Q: How can a binder grip a site that mixes greasy side chains with lysines, arginines and histidines?

A: It has to cover the hydrophobic surface while leaving polar groups with partners or access to water. That is the problem posed by this target, an HPt domain-containing protein from an unclassified Treponema. Every structure and binding outcome here is computed, not measured.

Q: The target sequence is: MTVKEVYEQTNSDYEDAMERLGSEKLISKYLLKFMDLTDYSDMINSIQIKDWDGGFKASHNLKGIALNMSFTELARSGSELCDTMRHGAPKTDISELVSKVSSDYKTIMNILEKYKEEM

The starting minibinder, 93 residues long, is: EIEELFDEYMEKIVEALEEVENEDDVLQAVWKAQGELGEKFIEEMEELGLDVDSYEETVSFEVDGVIIEIELRLEGEDLMIFLYIFDEEDEDQ

Predicted structure:
Amino acid sequence: MTVKEVYEQTNSDYEDAMERLGSEKLISKYLLKFMDLTDYSDMINSIQIKDWDGGFKASHNLKGIALNMSFTELARSGSELCDTMRHGAPKTDISELVSKVSSDYKTIMNILEKYKEEM
Amino acid sequence: EIEELFDEYMEKIVEALEEVENEDDVLQAVWKAQGELGEKFIEEMEELGLDVDSYEETVSFEVDGVIIEIELRLEGEDLMIFLYIFDEEDEDQ
Repeated sequence: MTVKEVYEQTNSDYEDAMERLGSEKLISKYLLKFMDLTDYSDMINSIQIKDWDGGFKASHNLKGIALNMSFTELARSGSELCDTMRHGAPKTDISELVSKVSSDYKTIMNILEKYKEEM
Repeated sequence: EIEELFDEYMEKIVEALEEVENEDDVLQAVWKAQGELGEKFIEEMEELGLDVDSYEETVSFEVDGVIIEIELRLEGEDLMIFLYIFDEEDEDQ
């Protein structure tokens, strides 16, 4: 599996990633580093214990990572969820937003696991 | 005053990134800086009574022989750090 195929299979913006990060070699290293990040699990754990400050911080980080890696869907869903916790407890039910972020994140992780196995 | 606040935070970001020795670790350092600085910036903006819809500042510097550009961008209540890496090995000689 190539770097370009990773972005295609995750509905992400390969051309933006190349333009900002310069090379597939460097992108490949950052793809693997993404797999070791804890921000997703930190976000989930924070939300579960209603630590909204921790949830905001973790989701804001996840959004920023997704934007810099050009993971289009995760950047969008992460941004929406992040906003709900920006000022403390969400004003509405966030279970659907959490599910969307989880789906987007897991889609990326499943493709990256395949990418790593096929290296 | 927004400009002064941006200059302060951009300086903190650049200081953190100048400690990075390897281009492979630059984006990870950006991820870390964003986590540490984003909330504090918004708190200070609110404390200063700043009502700015958008603002951005960009700085360039070198890490491990590679040119790095950092864009600090405020949109609404969202402060983001964008990383651009310019590969200079294309042959220009």

What does the replacement Glu23Ile do in the binder's second helix?

A: Predicted affinity increases, making this mutant the current lead. The backbone still hydrogen-bonds to target Tyr30, and isoleucine adds packing against target Leu26, which probably prefers a hydrocarbon neighbour to a carboxylate. Binder Trp31 also gains contact with target Phe34, although binder Leu27 loses a backbone hydrogen bond.

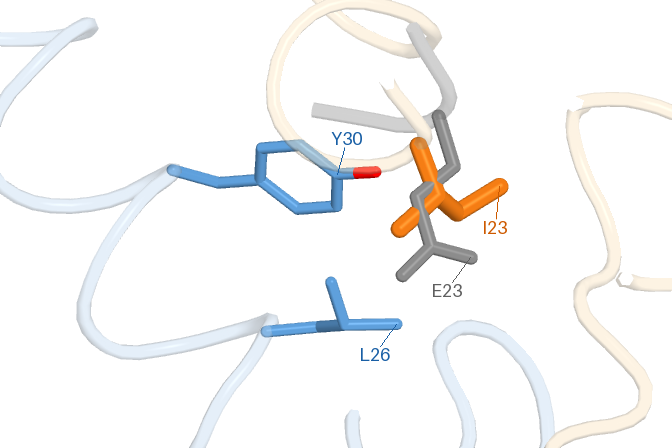
Glu23Ile beside target Leu26 and Tyr30, with the old side chain gray, the new one orange and target residues blue. Dashes in these pictures mark polar contacts in a single prediction; only those that persist from model to model count as bonds in the text.

Q: With Ile23 kept, what about Gln28Phe and Ile85Lys?

A: Predicted binding is weaker. Phe28 lies against target Lys33, as glutamine does. In the binder's third strand, Lys85 preserves the backbone hydrogen bond to target Arg20 and contact with target Leu21 and Leu26, but loses Tyr30. A charge among leucines may be costly, though either replacement could be responsible.

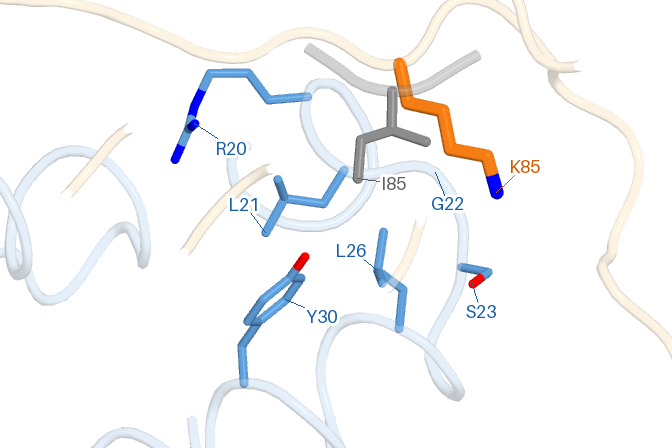
Ile85Lys with target Arg20, Leu21, Leu26 and Tyr30.

Q: How does Gln34Tyr with Leu79Ser fare?

A: This mutant is predicted to bind much more weakly. Both original residues only graze target His60; tyrosine now rests against it, and serine's backbone hydrogen-bonds to it. However, binder Trp31 loses target Lys33, Phe34 and Met69, suggesting that the new contacts come at the expense of better packing.

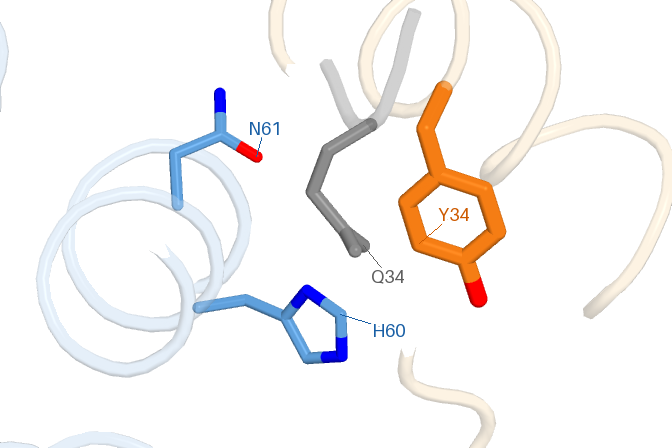
Gln34Tyr near target His60 and Asn61.

Q: And Ile23Thr together with Leu27Val?

A: Predicted affinity decreases sharply. Threonine only brushes target Leu26, and the shorter valine keeps target Tyr30 but trades Leu21 and Asn68 for Leu26. The salt bridge from binder Asp25 to target Lys33 also disappears. The helix may need the larger hydrophobic side chains to sit well.

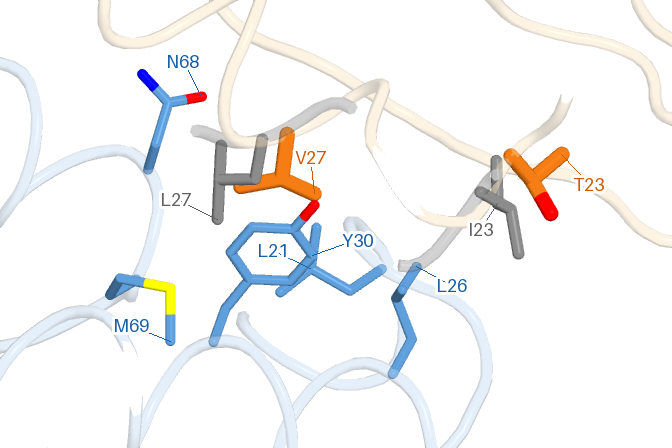
Ile23Thr and Leu27Val with target Leu21, Leu26, Tyr30 and Asn68.

Q: What happens with Glu89Lys?

A: Predicted binding is essentially unchanged, so the current lead stays. This loop glutamate hardly reaches target Ser23, and lysine finds no lasting partner, so the charge here seems unimportant.

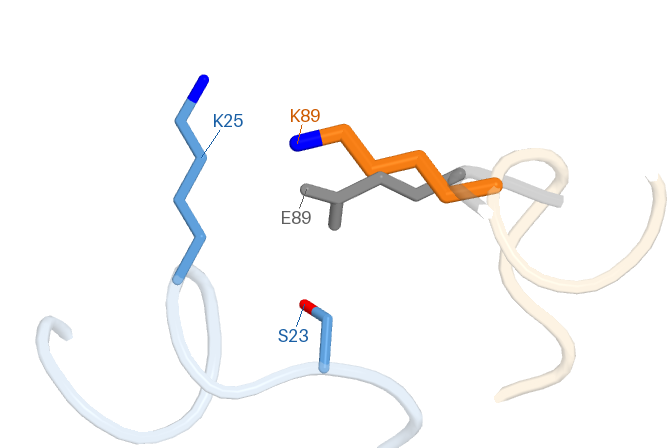
Glu89Lys near target Ser23 and Lys25.

Q: What about Trp31Phe with Leu83Gln?

A: Predicted binding is much weaker. The smaller ring keeps target Leu37 and Ile65 and gains Asn68, but gives up Lys33, Phe34 and Met69. Gln83, in the third strand, retains the backbone hydrogen bond to target Asn68. Either reduced packing or added polarity could be the cause.

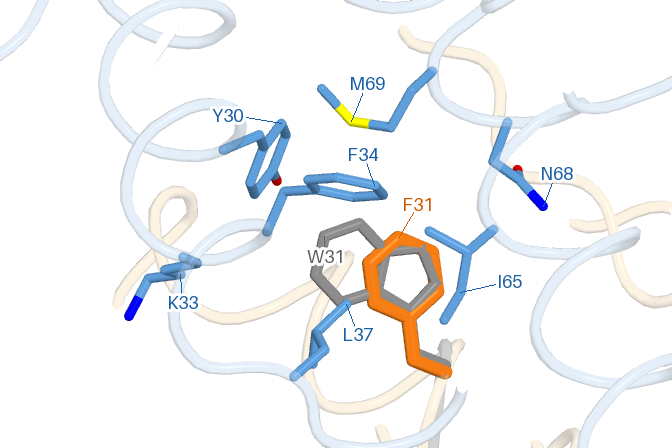
Trp31Phe among target Phe34, Leu37, Ile65, Asn68 and Met69.

Q: How does Leu79Asp compare?

A: It is predicted to bind more weakly. Aspartate turns a glancing contact with target His60 into a hydrogen bond, but binder Asp78 loses its own bond to that histidine, and binder Met80 leaves target His60 and Lys63. The new interaction appears to displace existing ones.

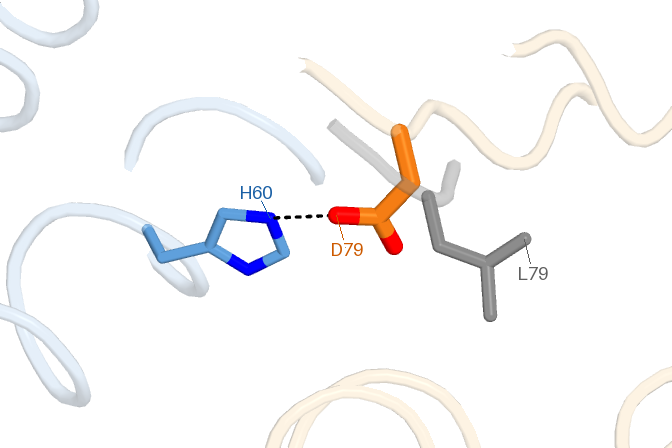
Leu79Asp beside target His60.

Q: What do Tyr84Leu and Ile85Val do together?

A: Predicted affinity stays about level, and the pair is not adopted. Leucine lies against target Arg20 as tyrosine does. Valine loses target Tyr30 but preserves the backbone bond to Arg20 and the packing against Leu21 and Leu26.

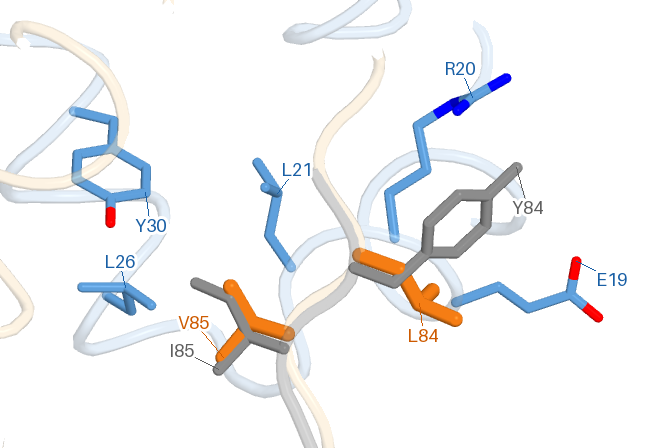
Tyr84Leu and Ile85Val with target Arg20, Leu21, Leu26 and Tyr30.

Q: And Ile85Val alone?

A: Predicted binding is again similar, so Ile85 stays. Valine makes the same contacts as in the double mutant, while binder Leu83 picks up target Leu21 and Tyr30, perhaps compensating for the shorter side chain.

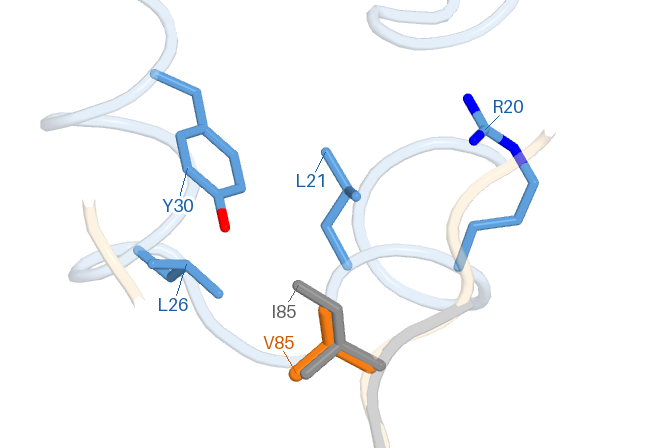
Ile85Val with target Arg20, Leu21, Leu26 and Tyr30.

Q: What does Gln28Phe do by itself?

A: Predicted affinity decreases. The ring keeps target Lys33 and adds Tyr30 and Leu37, while binder Glu77 loses its salt bridge to target Arg86. The local contacts do not explain the decline. It does mean that Lys85 need not be at fault in the earlier pairing with Phe28.

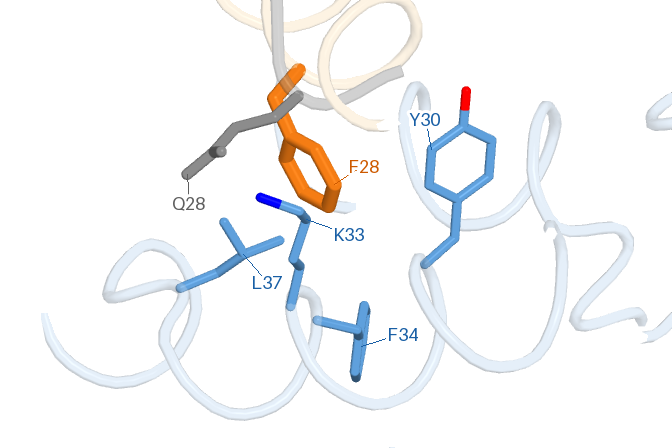
Gln28Phe with target Tyr30, Lys33, Phe34 and Leu37.

Q: What about Gln34Arg with Tyr84Phe?

A: The mutant is predicted to bind far more weakly. Phe84 still lies against target Arg20. Arg34 reaches target Gly64, whereas glutamine skims His60 and Asn61, and other binder residues lose packing against target Lys33, Lys57 and His60. A long cation may suit this basic region poorly, though its effect is not isolated.

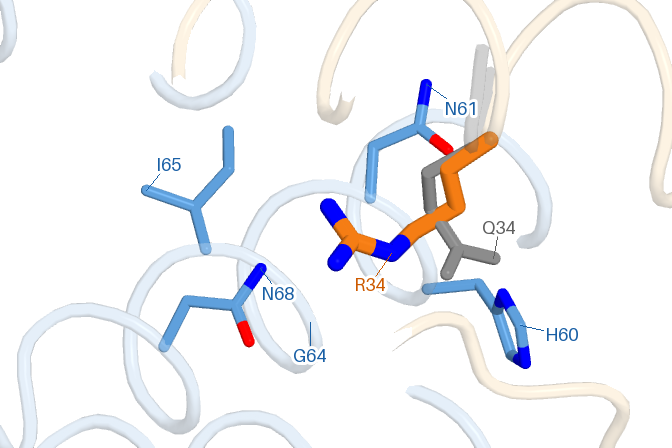
Gln34Arg near target His60, Asn61 and Gly64.

Q: How does Trp31Phe fare alongside Tyr84Leu?

A: Predicted binding is stronger, and both replacements join Ile23 in the current lead. Phe31 again touches target Leu37, Ile65 and Asn68 in place of tryptophan's broader footprint, and Leu84 keeps target Arg20. These contacts offer no clear reason for the gain. Since Phe31 is accommodated here, Gln83 becomes the likelier cause of the earlier loss with Trp31Phe.

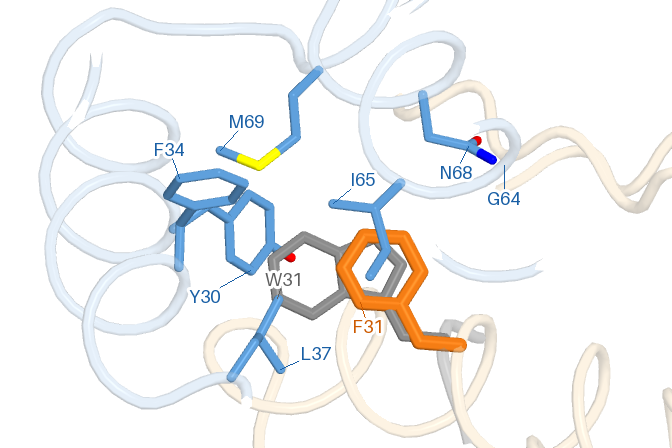
Trp31Phe with target Leu37, Ile65 and Asn68.

Q: On that background, what do Leu27Arg and Ile85His do?

A: Predicted affinity decreases greatly. No reliable bound arrangement emerges, so the new contacts are unknown. In the current lead, Leu27 meets target Tyr30, Asn68 and Met69, and Ile85 meets target Leu21, Leu26 and Tyr30. Charged or polar replacements plausibly mismatch this largely hydrophobic surface.

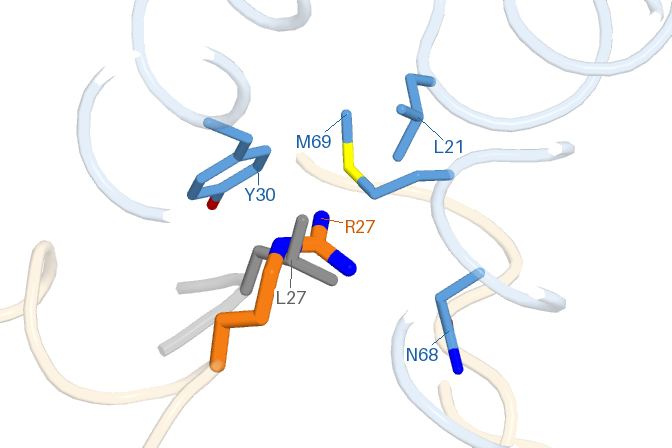
Leu27Arg with target Leu21, Tyr30, Asn68 and Met69.

Q: And Phe31His with Phe86Leu?

A: This mutant is predicted to bind more tightly and becomes the current lead. Histidine keeps a ring against target Leu37 and Ile65, loses Asn68, and hydrogen-bonds to target Asp39, which a phenyl ring cannot do. Binder Leu27 also gains target Ile65. Neither residue at binder position 86 has a steady target contact, so the new bond is an appealing explanation, but Leu86 could contribute through the fold.

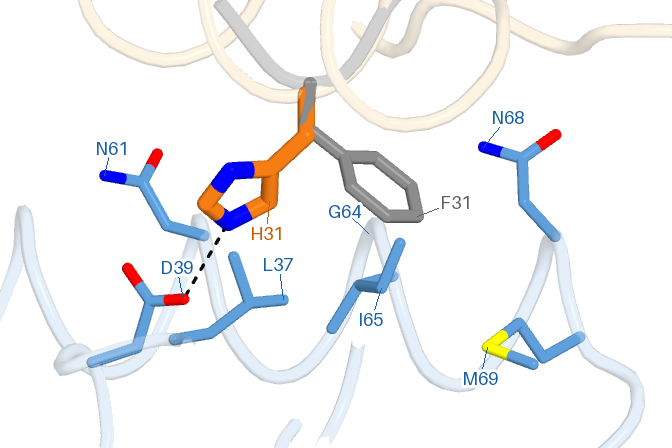
Phe31His with target Leu37, Asp39 and Ile65.

Q: What comes of Asp78Leu with Ile85Tyr?

A: Predicted binding is far weaker. Leucine touches target His60 but cannot reproduce aspartate's hydrogen bond to it or the salt bridge to target Lys63. The bulky tyrosine only skims target Glu19 and Arg20, losing the backbone bond and the packing against target Leu21 and Leu26. Disruption at both ends of the strand probably matters.

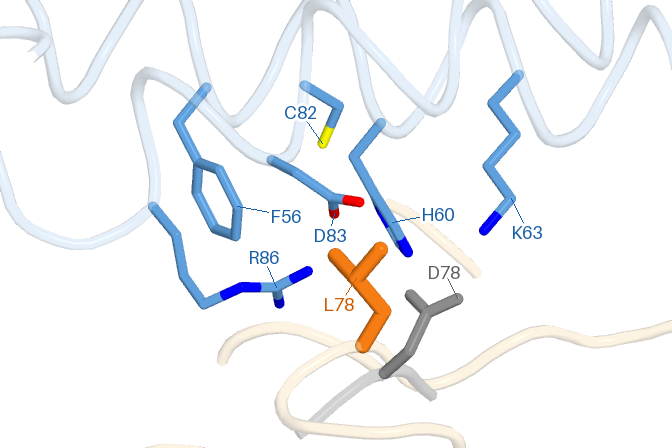
Asp78Leu near target His60, Lys63 and Arg86.

Q: What about Ile23Gln with Leu83Phe?

A: Predicted affinity decreases. Gln23 keeps the backbone bond to target Tyr30 but loses Leu26. Phe83 retains its backbone bond to target Asn68, adds another to Arg20, and presses against Leu21, Tyr30 and Asn68, while binder Leu27 loses target Asn68. The additions apparently fail to offset the losses.

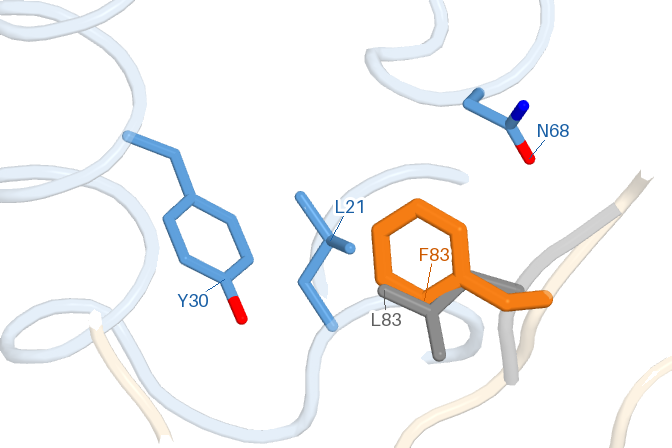
Leu83Phe with target Leu21, Tyr30 and Asn68.

Q: And Asp78Gln with Leu83Asp?

A: The mutant is predicted to bind much more weakly, and its placement on the target is too uncertain to assign contacts. Glutamine removes the charge that pairs with target Lys63, while aspartate introduces one where the strand bonds to target Asn68, near hydrophobic residues. Either could unsettle the interface.

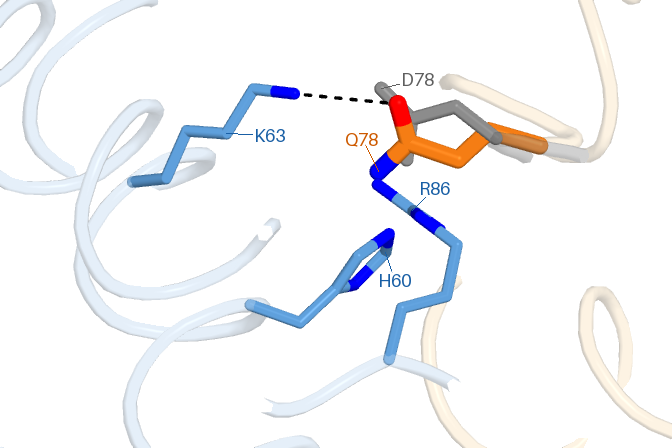
Asp78Gln with target His60, Lys63 and Arg86.

Q: Which design is best overall?

A: The one carrying Glu23Ile, Trp31His, Tyr84Leu and Phe86Leu. It is predicted to bind far more tightly than the start, with a confidently modelled interface. Its sequence is: EIEELFDEYMEKIVEALEEVENIDDVLQAVHKAQGELGEKFIEEMEELGLDVDSYEETVSFEVDGVIIEIELRLEGEDLMIFLLILDEEDEDQ

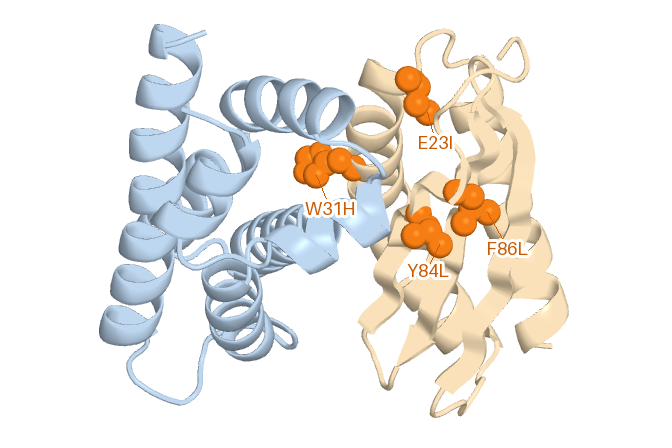
The final complex, with the target pale blue, the binder pale orange and side chains that differ from the start as orange spheres.

Q: What does this target want from a binder?

A: The predictions favor a helix and a strand that combine hydrophobic packing with well-placed polar groups. On the helix, that means isoleucine at 23 against target Leu26, leucine at 27 against target Tyr30, Ile65 and Met69, and a compact ring at 31 that can hydrogen-bond to target Asp39. Binder Asp25 and Asp78 supply negative charges for target Lys33 and Lys63.

Along the strand, the favored design offers backbone hydrogen bonds from positions 81 and 83 to target Asn68 and from 85 to target Arg20. Met80 covers target His60 and Gly64, leucine suits 83, and isoleucine or valine suits 85.

The predictions disfavor phenylalanine at binder position 28 and aspartate at 79, even though both add contacts. Less certainly, because the evidence comes from paired replacements, they discourage large residues at 34, polar ones at 23, 27, 83 or 85, and loss of the charge at 78.